# A nanobody on a Roadblock/LAMTOR2 domain protein

The target is a Roadblock/LAMTOR2 domain-containing protein from Methylococcales, an order of methane-oxidizing bacteria; the sequence here may be one domain of it. The binder is a nanobody, a single antibody domain that mostly reaches its target through three loops, CDR1 to CDR3. Residues are numbered sequentially along each chain shown, not by an antibody scheme.

Target sequence: MYAKTLLHLKDLDNSSIDIEASILASTDGLVISTTLPFETAADNIGAICAGAFLLGHHTSKECVVGMLEQVSIKCKEKSIVITHAGEELILAVIIKPYTDYEQLNFNLKQSIEKIATVIG

Starting nanobody: QVQLVESGGGSVQPGESLRLSCQASGRNASMGIMAWYRQAPGKQRELVARITILDFTKYGDSAWGRFTISRDNTRNTVYLQMTSLNVEDTAVYYCNGQKSRRARLLGEGNYWGRGTQVTVSS

Co-folded model of the target and the binder:
Amino acid sequence: MYAKTLLHLKDLDNSSIDIEASILASTDGLVISTTLPFETAADNIGAICAGAFLLGHHTSKECVVGMLEQVSIKCKEKSIVITHAGEELILAVIIKPYTDYEQLNFNLKQSIEKIATVIG
Amino acid sequence: QVQLVESGGGSVQPGESLRLSCQASGRNASMGIMAWYRQAPGKQRELVARITILDFTKYGDSAWGRFTISRDNTRNTVYLQMTSLNVEDTAVYYCNGQKSRRARLLGEGNYWGRGTQVTVSS
Repeated sequence: MYAKTLLHLKDLDNSSIDIEASILASTDGLVISTTLPFETAADNIGAICAGAFLLGHHTSKECVVGMLEQVSIKCKEKSIVITHAGEELILAVIIKPYTDYEQLNFNLKQSIEKIATVIG
Repeated sequence: QVQLVESGGGSVQPGESLRLSCQASGRNASMGIMAWYRQAPGKQRELVARITILDFTKYGDSAWGRFTISRDNTRNTVYLQMTSLNVEDTAVYYCNGQKSRRARLLGEGNYWGRGTQVTVSS
């Protein structure tokens, strides 16, 4: 499971020079796999990203705006984009400035589909 | 320990509606997946519907189109709205809860309620 999902995360990172790292985690913060270069912080980053996504999910329900698709945290030099990965996982990516968000979302969707075949 | 308590069962006539509720209580009662199962006399227990903490749903064949599962994560409660009930829906309905992956790795498991009877008869 870990090795196979990590391969898909590496493929995702390689789909664009602007993707710096990716994290696959459960909704309660268990990191399944990650391409982060600083692995000692990975558990904390997974938990924070899962928390951000769940807060967005709660917000979307309370405001009655439909099912949450993604959370974007846009910062001066980089962004974090967080989406669901199947029904129990989240996928977070750290990206440089991106001009083709349609392509990003396509690559995210492809990666999520491949991960789903491994997770079940 | 987590406890699941069902409510809302009862007797109704064909064509009527019922709403079942199940609340998880106890230490760390948040569930990654909550589900309704049912068992009619002489039959095996079957999935009616299940819902994840992110509101992804799956319905069993007998429930599709007539039943709606939903949840309130702030109250750790799952609901089953049943409409157009018929005699074949008569069964004991069981609430099921599964913890998310991290908690499951720490040894927390799968929880079942005691069940609530739903009877549909003329």

No experiment stands behind what follows: a computer model predicts the interfaces, and the changes in binding come from its judgment of them.

## The site and the starting contacts

The target offers a mixed surface. Its loops carry the acidic residues Asp28, Glu87 and Glu88, with Thr27 and Leu30 nearby. Its helices add greasy Phe53 and Leu54, then His57 and basic Lys61.

In the starting design, binder CDR2 covers much of this. Arg50 forms a salt bridge with target Glu87, Thr52 hydrogen-bonds to the backbone of Glu87, and Asp55 pairs with His57 and Lys61. In CDR3, the backbones of Arg102 and Ala103 hydrogen-bond to Asp28, while Arg104 forms a salt bridge with Glu88. Ile33 in CDR1 rests against Glu88.

## The CDR2 tip: Leu54 and Asp55

The first mutant changes a leucine at the tip of CDR2. Should the binder carry L54H, its affinity for the target is predicted to fall sharply. Leu54 sits against target Thr27 and Phe53, a partly greasy spot. With histidine, the model no longer settles on a reliable arrangement, so no new contacts can be read. A likely reason is that histidine is more polar than leucine and suits Phe53 less well. The starting design remains the working design.

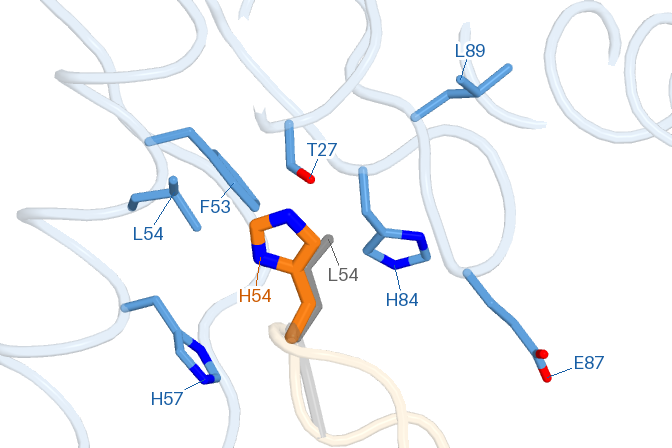
L54H laid onto the earlier design's pose, with the old side chain gray, the new one orange and target residues including Thr27, Phe53 and His57 blue. Dashes in these pictures mark polar contacts in a single prediction; the discussion ignores those that don't recur across predictions.

The next mutant alters the neighboring residue. Once D55F is introduced, the interaction between binder and target is predicted to weaken greatly. Asp55 hydrogen-bonds to target His57 and forms a salt bridge with Lys61, touching both. The phenylalanine mutant yields no dependable pose. Phenylalanine's side chain can neither hydrogen-bond nor carry charge, which probably leaves these polar partners unsatisfied. The substitution is dropped.

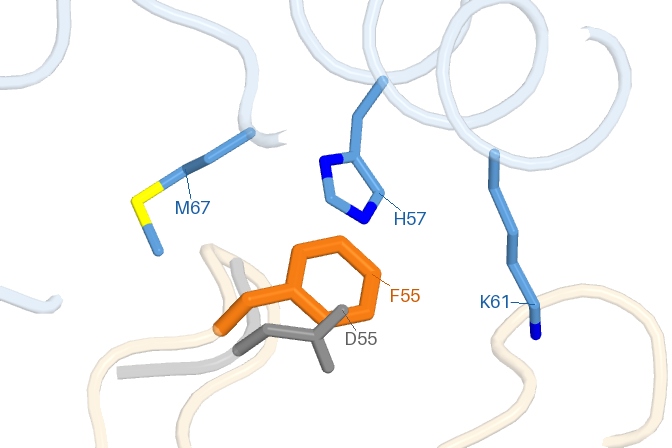
D55F beside target His57, Lys61 and Met67.

The same position is tried with a smaller greasy residue. Introducing D55L into the binder is predicted to lower its affinity for the target by a large margin. The aspartate's links to target His57 and Lys61 are again at stake, and again the model finds no trustworthy placement. Leucine is not aromatic, but it shares phenylalanine's inability to hydrogen-bond through its side chain, a plausible common cause. Asp55 stays.

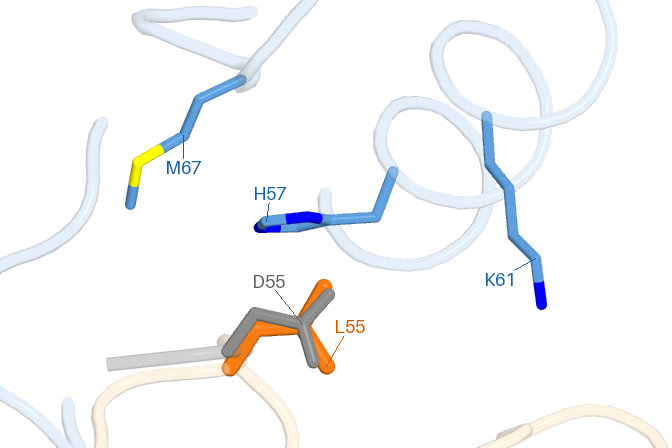
D55L beside target His57, Lys61 and Met67.

## The start of CDR3: position 100

The next mutant trims a side chain in CDR3. Should the binder carry S100G, its affinity for the target is predicted to rise. Ser100 leans on target Asp28; glycine has almost no contact there. Meanwhile the backbone of neighboring Arg101 gains a hydrogen bond to Asp28, and binder Asp55 loses its packing against Lys61 but keeps the salt bridge. Perhaps the smaller residue lets the adjoining backbone come closer. S100G is carried forward, and the new working design has glycine at 100.

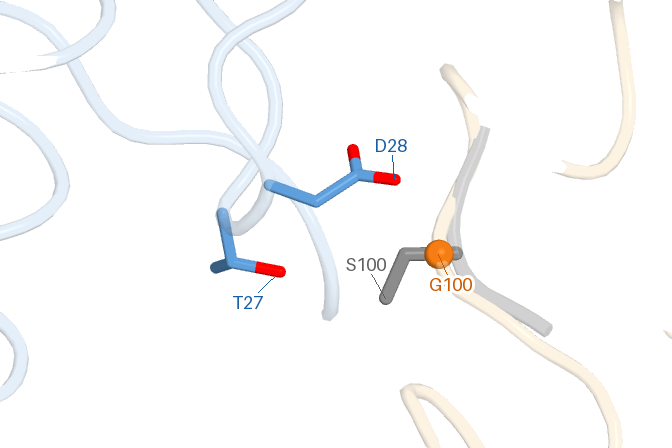
S100G beside target Thr27 and Asp28.

## The CDR2 flanks: Phe56 and Ile53

Back in CDR2, one aromatic residue replaces another. Once F56Y is introduced, the interaction between binder and target is predicted to persist about as before. Phe56 lies against target His84 and Glu87. Tyrosine keeps Glu87, adds contact with Gly86 and makes a hydrogen bond to His84. The shared aromatic ring may explain why so little changes, with the extra hydrogen bond bringing no clear gain. The working design keeps Phe56.

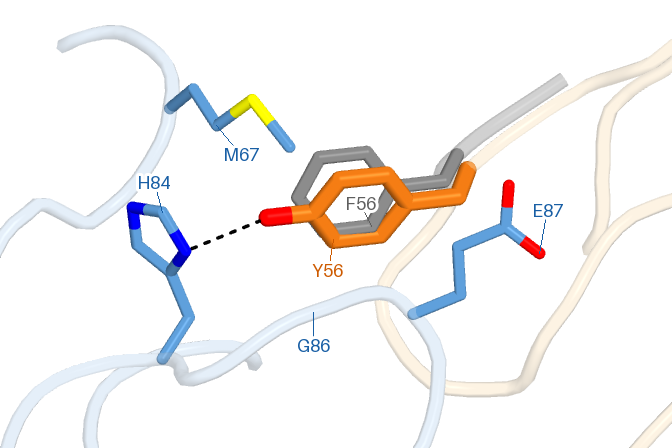
F56Y beside target Met67, His84, Gly86 and Glu87.

A subtle change follows at position 53. Introducing I53L into the binder is predicted to keep its affinity for the target about level. Ile53 touches target Thr27 and Leu54. Leucine loses Thr27 but holds on to target Leu54, which the binder's own Leu54 now also reaches. The two side chains are similar in size and greasiness, so a near-tie is unsurprising. Ile53 stays in the working design.

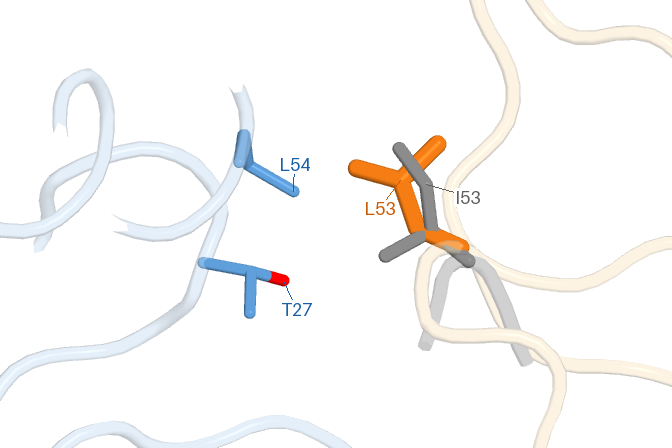
I53L beside target Thr27 and Leu54.

## CDR1 and CDR2 together

This mutant combines three substitutions. Should the binder carry I33Y + L54V + D55H, its affinity for the target is predicted to fall sharply. Tyr33 finds no steady partner where Ile33 met target Glu88. Val54 keeps Phe53 and His57 but loses Thr27. His55 still touches His57, without the aspartate's hydrogen bond or its salt bridge with Lys61. Binder Arg101 also loses contact with target Ser26. The combined loss of contacts probably matters, but the three effects cannot be separated. None is kept.

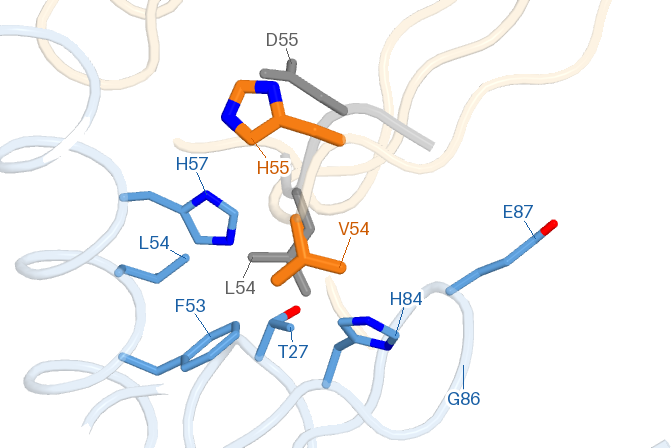
L54V and D55H beside target residues including Thr27, Phe53, His57 and His84.

## From CDR3 to CDR2 and back: positions 102, 55 and 100

A charged CDR3 residue now gives way to a greasy one. Once R102L is introduced, the interaction between binder and target is predicted to persist nearly unaltered. Arg102 hydrogen-bonds to target Asp28 through its backbone and rests against Leu30. Leucine does both as well. Because the hydrogen bond does not come from the side chain, swapping that side chain probably costs little. Arg102 stays in the working design.

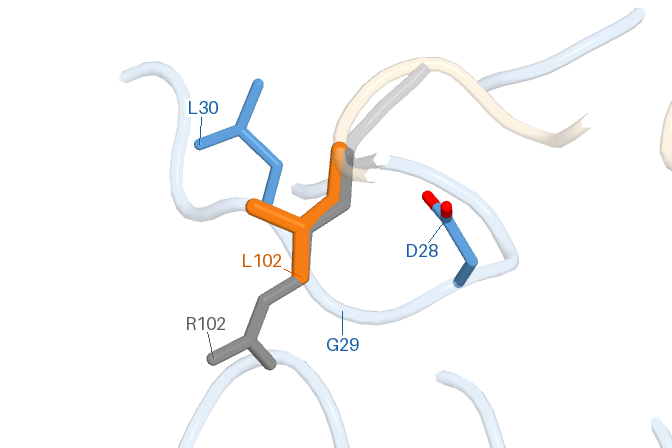
R102L beside target Asp28, Gly29 and Leu30.

Position 55 returns with a small polar residue. Introducing D55S into the binder is predicted to leave its affinity for the target roughly where it was. Serine keeps the hydrogen bond to target His57 but gives up the salt bridge with Lys61 and the packing against His57. The inference is that the polar link to His57 matters more here than the charge, which fits the poor showing of phenylalanine and leucine. Asp55 is retained.

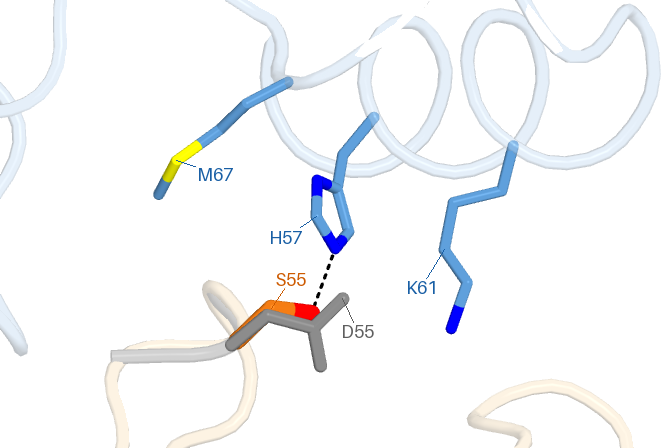
D55S beside target His57, Lys61 and Met67.

Position 100 is tested again, this time with a larger residue. Should the binder carry G100T, its affinity for the target is predicted to fall steeply. Threonine does gain contacts of its own, a hydrogen bond to target Asp28 and packing against it. But the backbones of binder Arg101 and Ala103 both lose their hydrogen bonds to that same aspartate. The added bulk probably disturbs the loop's approach, so one new bond replaces two. Gly100 remains.

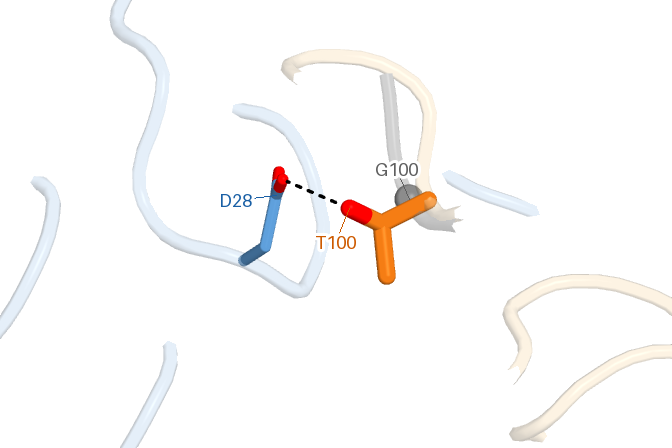
G100T beside target Asp28.

## The charged contacts: Arg50 and the CDR3 basic residues

Attention moves to the arginine at the start of CDR2. Once R50V is introduced, the interaction between binder and target is predicted to weaken. Arg50 forms a salt bridge with target Glu87; valine makes no steady contact with the target at all. An uncharged side chain cannot replace that pairing of opposite charges, the likeliest reason for the loss. The working design keeps its arginine.

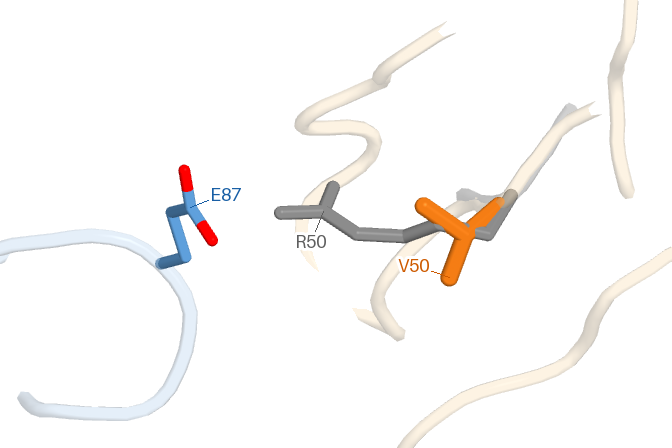
R50V beside target Glu87.

Three CDR3 residues then change at once. Introducing R101K + R102K + L105F into the binder is predicted to raise its affinity for the target. Lys101 keeps the salt bridge with target Glu88, the backbone hydrogen bond to Asp28 and the contact with Ser26, and now also packs against Glu88 and Leu89. Lys102 repeats arginine's contacts, and Phe105 still covers Leu30. The added packing at 101 may help, but no mutant isolates it, so the credit stays shared. All three substitutions join S100G in the working design.

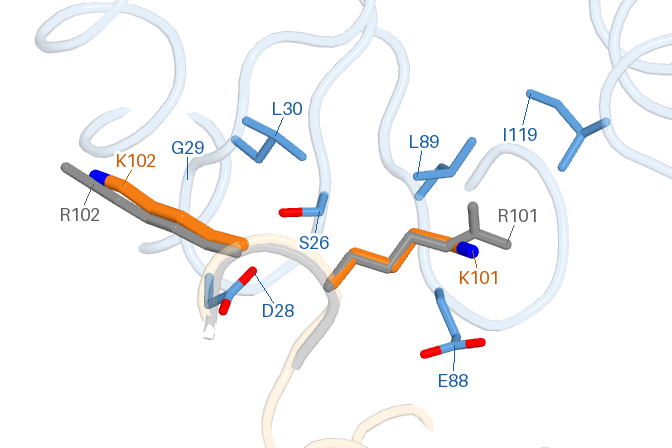
R101K and R102K beside target residues including Ser26, Asp28, Leu30, Glu88 and Leu89.

## Combinations across the loops

The next mutant touches all three loops. Should the binder carry I33S + D55N + G100R, its affinity for the target is predicted to drop greatly. Ile33 rests against target Glu88, Asp55 holds His57 and Lys61, and Gly100 makes almost no contact with Asp28. The mutant has no pose clear enough to show what replaces them. Arginine's bulk at position 100 is one suspect, given the threonine result, but the substitutions arrive together and the blame cannot be assigned. The working design is unchanged.

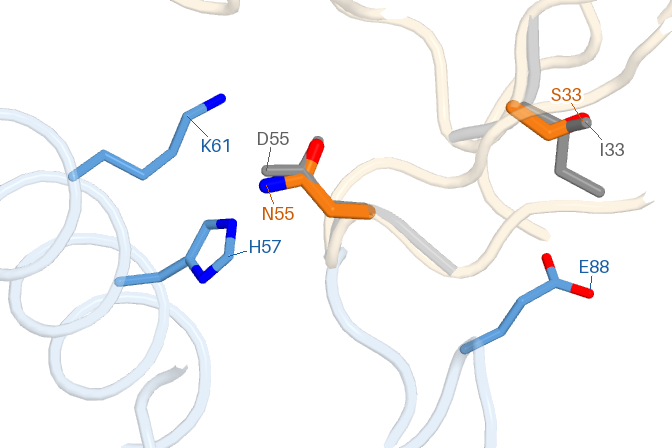
D55N and I33S laid onto the earlier design's pose, beside target His57, Lys61 and Glu88.

Position 50 now takes another greasy residue. Once R50L is introduced, the interaction between binder and target is predicted to weaken. As with valine, the salt bridge to target Glu87 disappears and the new side chain finds no lasting partner. Leucine is larger than valine yet fares no better in kind, which suggests that the missing charge matters more than size. Arg50 stays.

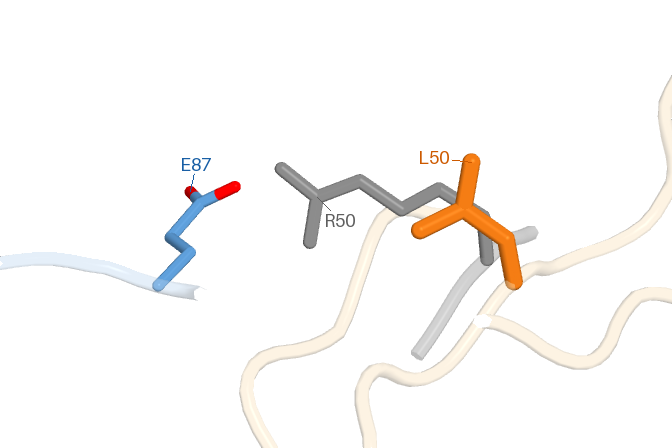
R50L beside target Glu87.

Another triple mutant spans CDR2 and CDR3. Introducing F56E + K101Y + K102L into the binder is predicted to lower its affinity for the target severely. Glu56 lies close to target Glu87, like charge near like charge, and loses His84. Tyr101 keeps its neighbors and backbone hydrogen bond but not the salt bridge with Glu88. Leu102 preserves the contacts of Lys102. Binder Thr52 also loses its hydrogen bond to the Glu87 backbone. Repulsion at Glu87 is a reasonable suspicion, though the combination prevents a firm verdict. None is adopted.

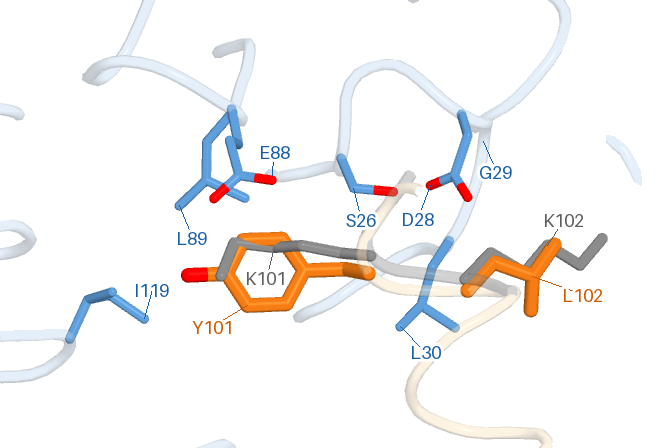
K101Y and K102L beside target residues including Ser26, Asp28, Leu30, Glu88 and Leu89.

The last mutant also combines three changes. Should the binder carry R50I + T52R + G100Y, its affinity for the target is predicted to fall dramatically. Arg50 and Thr52 both engage target Glu87, by salt bridge and by hydrogen bond to its backbone, while Gly100 stays nearly clear of Asp28. The model offers no reliable pose for the replacements. Losing the positive charge at 50 probably contributes, but the shares of the other two remain unknown. The working design stands.

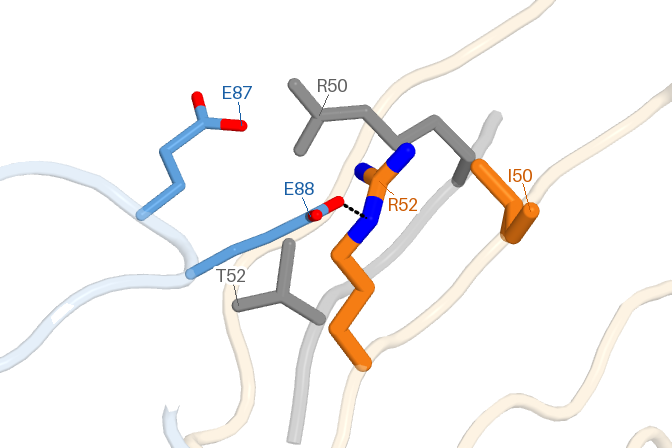
T52R and R50I beside target Glu87 and Glu88.

## The final design

The best design carries S100G + R101K + R102K + L105F relative to the starting nanobody. Its affinity is predicted to be far higher than the start's, though the model is only moderately confident in the interface.

Final nanobody: QVQLVESGGGSVQPGESLRLSCQASGRNASMGIMAWYRQAPGKQRELVARITILDFTKYGDSAWGRFTISRDNTRNTVYLQMTSLNVEDTAVYYCNGQKGKKARFLGEGNYWGRGTQVTVSS

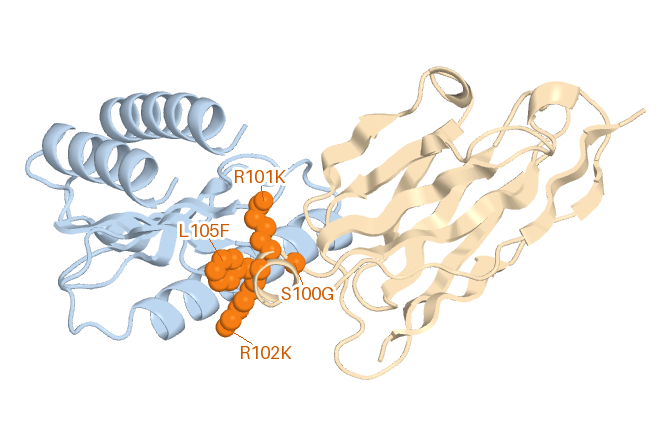
The whole final complex, target pale blue and binder pale orange, with the side chains that differ from the start as orange spheres.

## What this target wants from a binder

The predictions favor a positive charge at binder position 50, facing target Glu87: valine and leucine each cost affinity. At 55 they favor a side chain that can hydrogen-bond to His57. Aspartate and serine come out level, while phenylalanine and leucine do badly.

Position 100 favors glycine, which leaves the neighboring CDR3 backbone free to bond with Asp28. Serine is less favorable and threonine much less so; larger residues appear only in failed combinations.

Around the greasy patch, leucine at 54 is preferred to histidine, and isoleucine or leucine serves at 53. At 56 an aromatic ring suits His84 and Glu87, and a negative charge looks risky, though it was tried only alongside other changes. Position 102 is forgiving, since its key bond comes from the backbone.

Lysine at 101 and phenylalanine at 105 belong to a favorable set whose individual shares are unknown. Ile33 and Thr52 were changed only in combinations, and Arg104, which pairs with Glu88, was never changed, so keeping all three is the cautious choice. Overall, the predictions favor basic side chains toward the target's acidic loops, a polar partner for His57, and little bulk beside Asp28.